Editing a nanobody against an HSF-type DNA-binding domain

The target, an HSF-type DNA-binding domain-containing protein from Camelineae (possibly one domain of it): MVHNFQRGLPSFYTRVYQIVDDPSLDSIVSWSGSNNGFIIWNVGEFCRKILPTSLEFGINFSKFYSRLSSHGFNRVKGPGKLQFQHEYFVRDRPELLRMMMAQVLTAKRNAKKAKAKARRDRVQVEGLLKHLQI

The starting nanobody: QVQLVESGGGSAQPGGSLRLSCAVSGSLVIPRAIGWFRQAPGKQRELVARIRTKDGTINYADSVKGRFTISRDNGWNTVYLQSNSLKPEDSAVYYCNVRAWDLESDGIQDYWGQGTQVTVSS

Structure prediction before any mutation:
Amino acid sequence: MVHNFQRGLPSFYTRVYQIVDDPSLDSIVSWSGSNNGFIIWNVGEFCRKILPTSLEFGINFSKFYSRLSSHGFNRVKGPGKLQFQHEYFVRDRPELLRMMMAQVLTAKRNAKKAKAKARRDRVQVEGLLKHLQI
Amino acid sequence: QVQLVESGGGSAQPGGSLRLSCAVSGSLVIPRAIGWFRQAPGKQRELVARIRTKDGTINYADSVKGRFTISRDNGWNTVYLQSNSLKPEDSAVYYCNVRAWDLESDGIQDYWGQGTQVTVSS
């Protein structure tokens, strides 16, 4: 299956925000103390109870982690901690997710330009090779 | 965009029960409240039950307190209304509602389902 990191991207971060902001899940996942990111307290329970709630999360934790990375989340290093942060993923500031949305759209546009350039370059090289084989 | 699909409506006798379900899907929105409204012929649409997503606070209309219970699954993919001790005055079209922050419009919006009919015989 070909994975397109941009497929489904607009839903991923809004679903993550919804899960992190849900106080009934705080024993599993919650906002960090500084409110600029979130902590997964119980990976086992997260995988059993939370990952299945959204297709955007992926089928396992490895996929979820990969999707966090592709959306620009960084892991906050520390022993015994599974903490992630992003400058626009902020408690009580859901409007900042518009900035993450803008970053995703910019990345999609840049990837489209790079793909189109590679296609044009390939066609040009193929044409030169055919000309030389006359 | 938000899609809401109600189910579980139908006919009941007085004192009976029905369980309504609302399947919730959407992208680019942050839900703030999810719940149920109802509208009887010739009346205005009224709140029945609502859950705020931030703190889980539940509000019921006085007319249904103690008889109706709102609930949801862990992912907020489905919201339920367990409607017990039904009365003829509970007959109405029941609508699922999501009040959400919409990232595209940068504002609070209300989204509505198509509704499901509940009829309690007199």
């Amino acid at each position: 299956m070909v994975h397109n990191f941009q497929r489904g991207l607009p839903s991923f971060y809004t679903r993550v925000y919804q899960i992190v902001d849900d106080p009934s899940l705080d024993s599993i996942v919650s906002w960090s103390g500084s409110n600029n990111g979130f902590i997964i307290w119980n990976v086992g329970e997260f995988c059993r109870k939370i990952l299945p709630t959204s297709l955007e999360f992926g089928i396992n934790f490895s996929k979820f982690y990969s999707r966090l990375s592709s959306h620009g989340f960084n892991r906050v290093k520390g022993p015994g901690k599974l903490q992630f942060q992003h400058e626009y993923f902020v408690r009580d500031r859901p409007e900042l997710l518009r900035m993450m949305m803008a970053q995703v759209l910019t990345a999609k546009r840049n990837a489209k330009k790079a793909k189109a350039k590679a296609r044009r370059d390939r066609v040009q090289v193929e044409g030169l090779l055919k000309h030389l084989q006359i | 965009q938000v899609q809401l699909v109600e189910s579980g409506g139908g006919s009941a006798q007085p004192g009976g029960s029905l369980r309504l379900s609302c399947a919730v899907s959407g992208s680019l929105v942050i839900p703030r409240a999810i719940g149920w409204f109802r509208q009887a012929p010739g009346k205005q649409r009224e709140l029945v039950a609502r859950i705020r997503t931030k703190d889980g606070t539940i509000n019921y209309a006085d007319s249904v307190k103690g008889r109706f219970t709102i609930s949801r699954d862990n992912g907020w993919n489905t919201v339920y209304l367990q409607s017990n001790s039904l009365k003829p005055e509970d007959s109405a079209v029941y609508y699922c509602n999501v009040r959400a922050w919409d990232l595209e419009s940068d504002g609070i919006q209300d989204y509505w389902g198509q509704g499901t009919q509940v009829t309690v015989s007199s």

The site is largely helical. It offers nonpolar surface around target Pro10, Tyr17, Leu97 and Met101, alongside charged residues including Asp21, Asp22, Asp92 and Arg98. Numbering is sequential along each chain, not an antibody scheme. All structures and binding effects here are computed predictions, not measurements. Each design edits the current lead, initially the starting nanobody.

What happens with V29S and D106G?

Result: The design ranks far worse, with no reliable pose. In the current lead, CDR1 Val29 grazes target Thr14 and CDR3 Asp106 rests against target Arg98. Glycine removes the latter side chain and may loosen the loop.

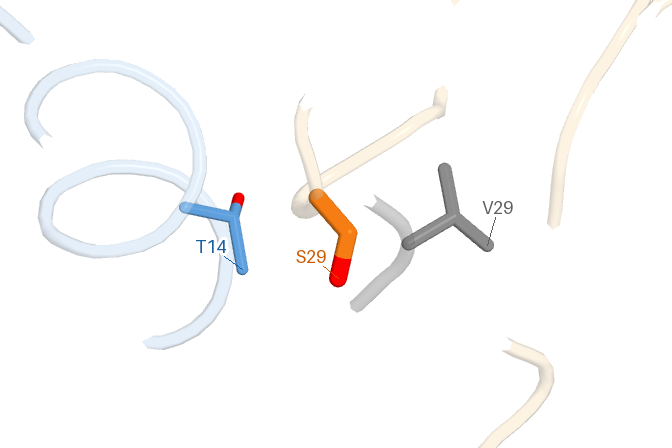
V29S overlaid on the earlier pose near target Thr14, with the old side chain gray, the new one orange and target residues blue. Dashes in these pictures mark polar contacts in a single prediction; only those that persist from model to model count as bonds in the text.

How do K54Q and D55E fare in CDR2?

Result: They are predicted to be very damaging, leaving the binding mode uncertain. Binder Lys54 forms a salt bridge with target Asp92, which neutral glutamine cannot keep. Binder Asp55 only brushes target Pro23, making the lost charge the likelier cause.

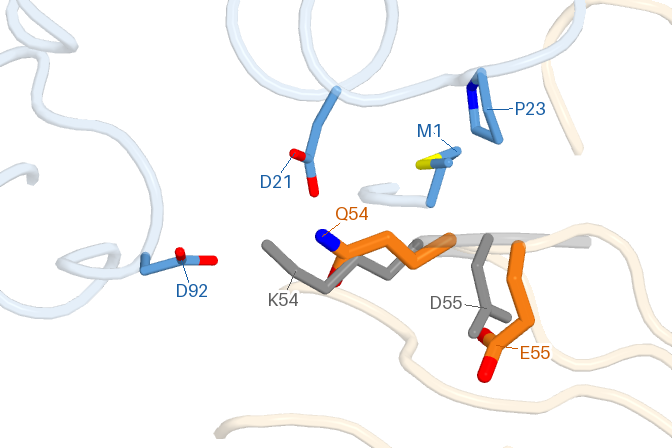
K54Q and D55E with target Asp21, Pro23 and Asp92.

What about G26A with K54P?

Result: This design ranks far lower and has no dependable placement. Binder Gly26 hardly reaches target Ser11. Proline at 54 gives up the charge facing target Asp92 and constrains the backbone, either of which could hurt.

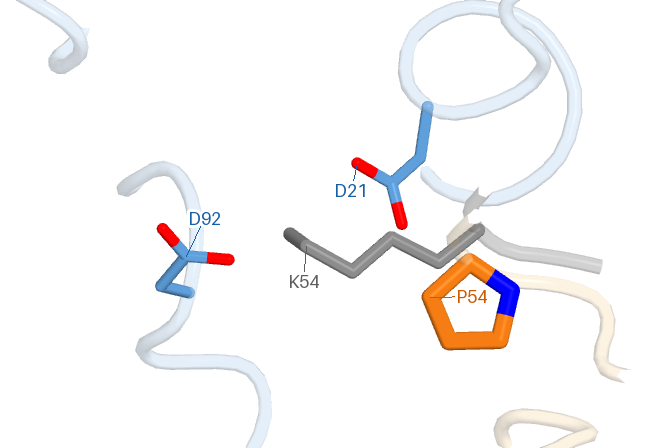
K54P with target Asp21 and Asp92.

What do L103I and D106W do in CDR3?

Result: A much weaker binder is expected, with no convincing pose. Binder Leu103 lies against target Leu97 and Arg98 and makes a backbone hydrogen bond to that arginine. Isoleucine branches nearer the backbone and may fit poorly, while tryptophan replaces the small acid beside target Arg98 with bulk.

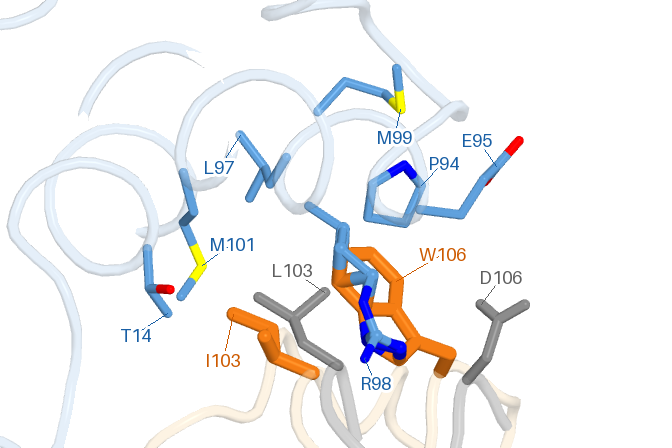
L103I and D106W with target Glu95, Leu97, Arg98 and their neighbors.

How does G26S with L103P compare?

Result: It ranks far worse, and its position on the target is unresolved. Binder Gly26 has little contact to lose. Proline at 103 shortens the side chain covering target Leu97 and may distort the backbone that bonds to target Arg98.

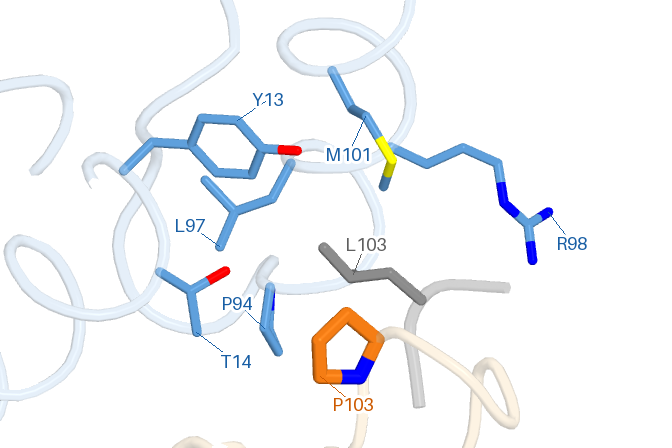
L103P with target Thr14, Leu97, Arg98 and their neighbors.

What follows from L28Y and T53D?

Result: The pair is predicted to be strongly damaging, and no trustworthy pose emerges. Binder Leu28 nestles against target Pro10 and Met101, where tyrosine may be too large. Binder Thr53 skims target Asp21 and Pro23, so an aspartate there could meet charge repulsion.

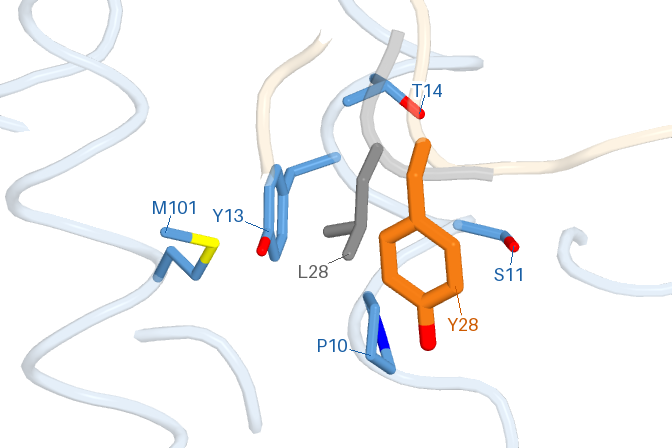
L28Y overlaid on the earlier pose, with target Pro10, Tyr13 and Met101.

How do L28I and I30G fare in CDR1?

Result: They rank far lower, without a settled pose. Binder Ile30 covers target Thr14, Tyr17 and Leu97, and glycine would leave that patch bare. Isoleucine at 28 also reshapes the side chain meeting target Pro10 and Met101.

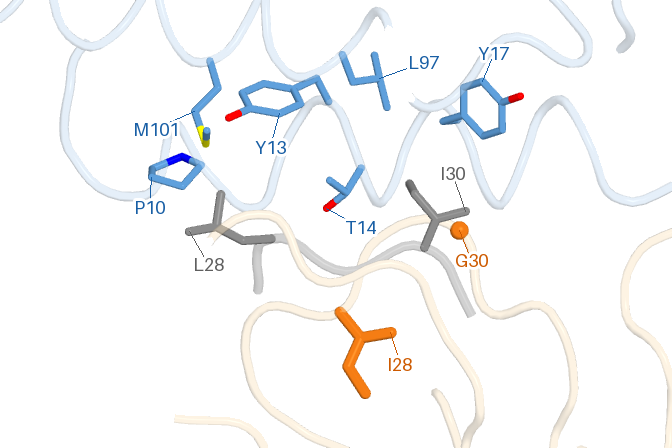
L28I and I30G overlaid on the earlier pose, with target Pro10, Thr14, Tyr17, Leu97 and Met101.

What happens with K54R and E104W?

Result: The design ranks better and becomes the current lead, carrying both edits forward. Binder Arg54 keeps lysine's salt bridge to target Asp92, and binder Trp104 keeps glutamate's backbone hydrogen bond to target Arg98. Arginine spreads its charge more widely and tryptophan adds nonpolar surface, but these unchanged contacts do not explain the gain.

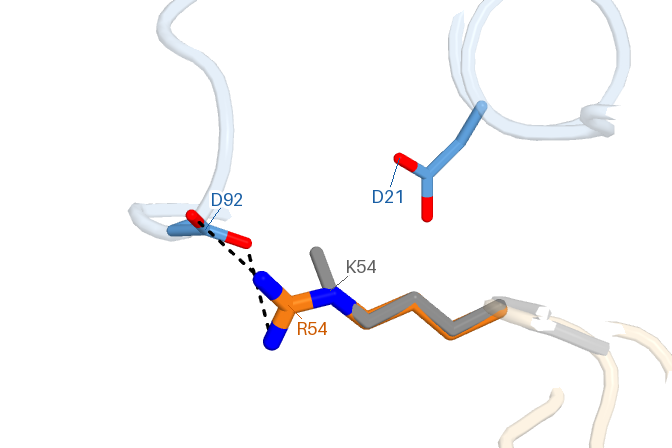
K54R with target Asp21 and Asp92.

What about V29L with L103V?

Result: Binding is expected to be much weaker, and the pose is uncertain. Binder Val29 just grazes target Thr14, whereas binder Leu103 now contacts target Thr14, Leu97 and Arg98. The shorter valine may fail to span that surface.

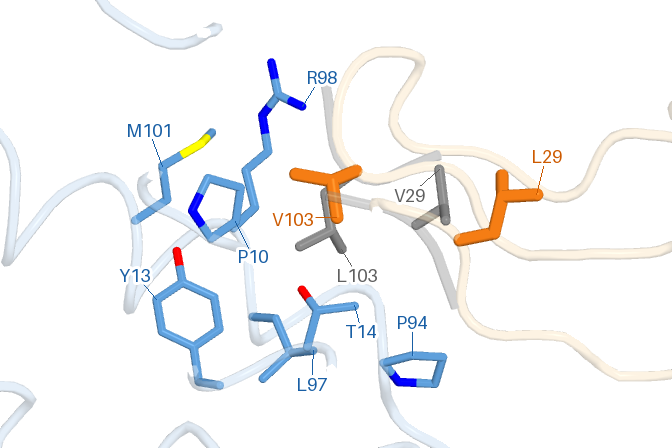
L103V and V29L with target Thr14, Leu97, Arg98 and their neighbors.

How do P31F and L103R compare?

Result: They rank far worse, with no reliable placement. Phenylalanine enlarges the binder residue resting on target Gln18. Arginine at 103 brings positive charge to a largely nonpolar contact beside target Arg98, a plausible mismatch.

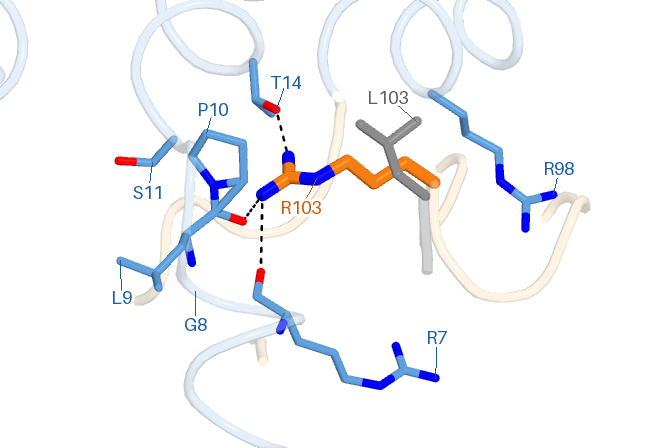
L103R with target Pro10, Thr14, Arg98 and their neighbors.

What do S27T and L28F do?

Result: The design ranks lower. Binder Thr27 settles against target Ser11, which serine only brushed. Binder Phe28 keeps target Met101 but trades Pro10 for Leu9, and binder Leu103 loses target Thr14. The larger ring may disturb the neighboring fit.

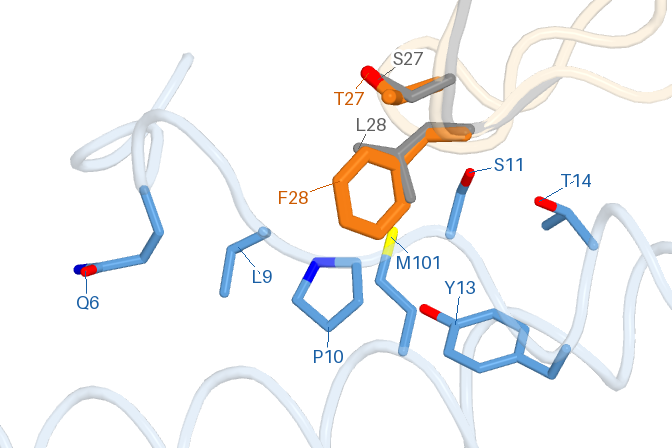
L28F and S27T with target Leu9, Pro10, Ser11, Thr14 and Met101.

What follows from P31Q and W101R?

Result: Together they are predicted to be advantageous, and both enter the current lead. Binder Gln31 retains contact with target Gln18 and adds a backbone hydrogen bond, perhaps because proline's missing backbone NH is restored. Binder Arg101 rests on target Pro94, where tryptophan lay against Glu95. Binder Arg54 also gains a salt bridge to target Asp21. No edit can be credited alone.

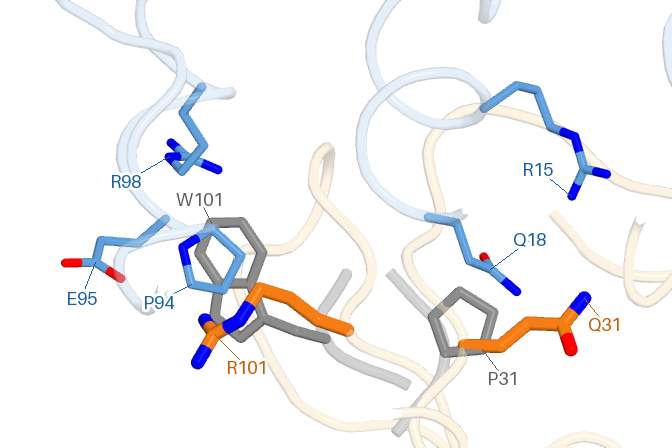
P31Q and W101R with target Gln18, Pro94 and Glu95.

How does S27Y with R54L fare?

Result: It ranks far lower and lacks a credible pose. Binder Ser27 makes only glancing contact with target Ser11. Binder Arg54 bridges to target Asp21 and Asp92, despite the like charge of target Arg91 nearby, and leucine cannot pair with either acid.

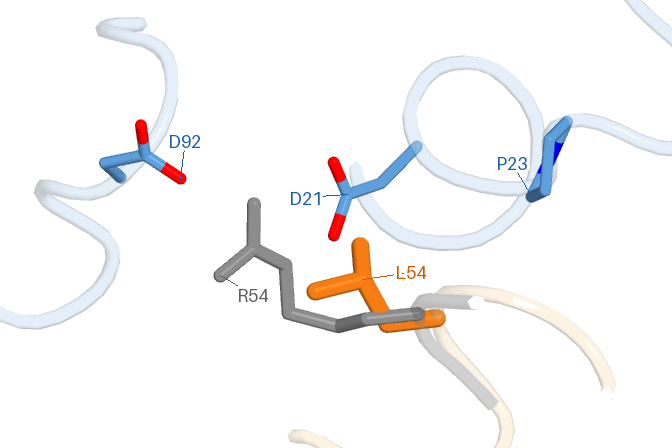
R54L overlaid on the earlier pose, with target Asp21, Pro23 and Asp92.

What about I30V and R54S?

Result: A far weaker binder is expected, its pose unresolved. Valine trims the binder side chain covering target Thr14, Tyr17 and Leu97, while serine forfeits the salt bridges to target Asp21 and Asp92. Either loss could be responsible.

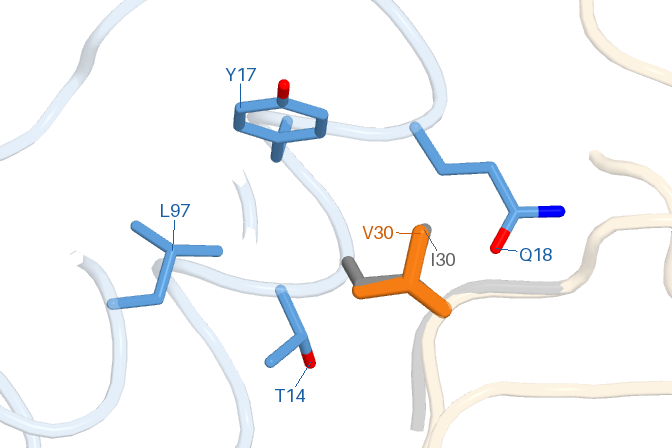
I30V overlaid on the earlier pose, with target Thr14, Tyr17, Gln18 and Leu97.

What happens with S105P and D106E?

Result: The design ranks worse. Binder Glu106 preserves the salt bridge that Asp106 now makes with target Arg98, but not its packing. Binder Pro105 loses serine's light touch on that arginine. Binder Leu103 also leaves target Thr14, and binder Trp104 loses its backbone bond to target Arg98, suggesting a shifted loop.

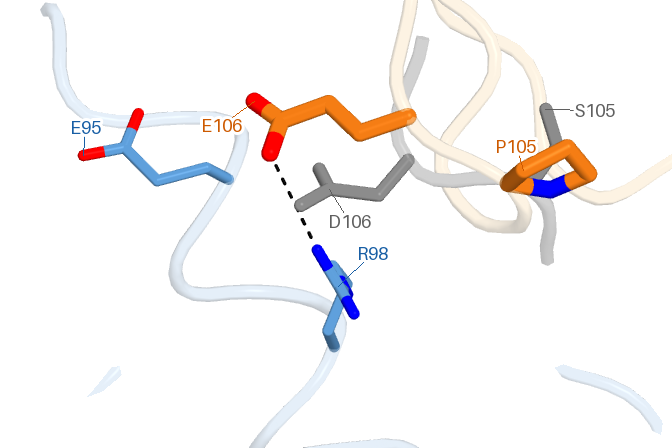
D106E and S105P with target Glu95 and Arg98.

How do V29I and D106P compare?

Result: They are predicted to be damaging. Binder Ile29, like valine, only skims target Thr14 and Gln18. Binder Pro106 has no lasting target contact, giving up the salt bridge and packing with target Arg98, and binder Leu103 stops packing there too. Those losses probably outweigh binder Ser27's firmer contact with target Ser11.

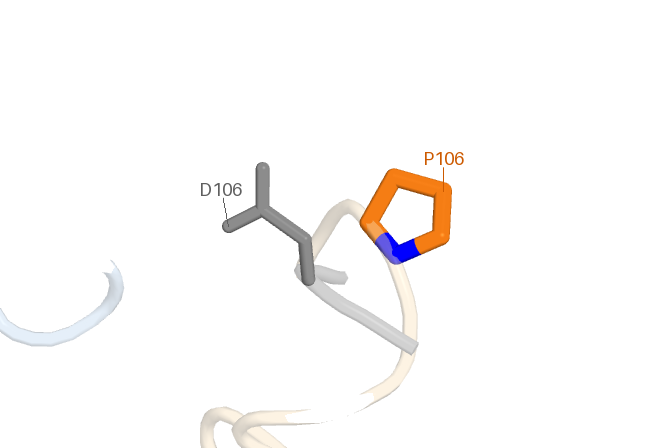
D106P with the earlier binder overlaid on the new pose and no target residue close enough to draw.

What do Q31L and R101F do?

Result: The design ranks higher, and both edits join the current lead. Binder Leu31 keeps the packing and backbone bond with target Gln18, so glutamine's side-chain amide seems dispensable. Binder Phe101 covers target Glu95 as well as Pro94, plausibly helped by its flat ring. Elsewhere, binder Arg32 gains a salt bridge to target Asp21, and binder Trp104 meets target Leu9. The edits' separate contributions are unknown.

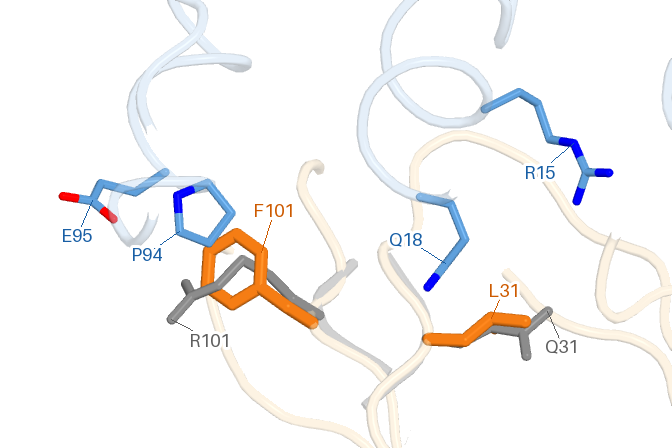
Q31L and R101F with target Gln18, Pro94 and Glu95.

This design is the best overall, ranking far better than the start with a confidently predicted interface. It carries P31L, K54R, W101F and E104W.

Its sequence: QVQLVESGGGSAQPGGSLRLSCAVSGSLVILRAIGWFRQAPGKQRELVARIRTRDGTINYADSVKGRFTISRDNGWNTVYLQSNSLKPEDSAVYYCNVRAFDLWSDGIQDYWGQGTQVTVSS

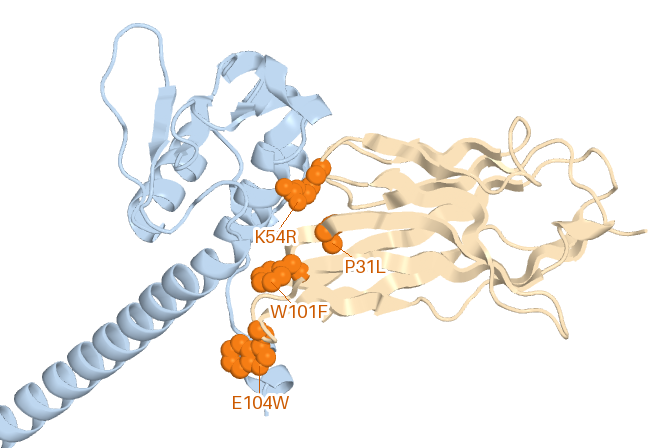
The final complex, with the target pale blue, the binder pale orange and side chains that differ from the start as orange spheres.

What does this target want from a binder?

The predictions favor a closely fitted nonpolar center: binder Leu28 against target Leu9, Tyr13 and Met101, binder Ile30 on target Thr14, Tyr17 and Leu97, and binder Leu103 on target Thr14, Leu97 and Arg98. Around it, they favor leucine at 31 with a backbone bond to target Gln18, phenylalanine at 101 over target Pro94 and Glu95, and tryptophan at 104 against target Val2, Phe5, Gln6, Leu9 and Met101.

They also favor complementary charges: binder Arg54 for target Asp21 and Asp92, binder Arg32 for target Asp21, and binder Asp106 for target Arg98. The unedited framework contributes too, with binder Arg72 pairing with target Asp22 and binder residues 75 to 77 hydrogen bonding to target Arg15, Asp22 and Thr53.

The models argue against removing the positive charge at 54, shrinking Ile30, replacing Leu28, Leu103 or Asp106, and putting proline at 103, 105 or 106. Because edits always come in pairs, these preferences are inferences, best supported at 54, 103 and 106, where varied replacements point the same way.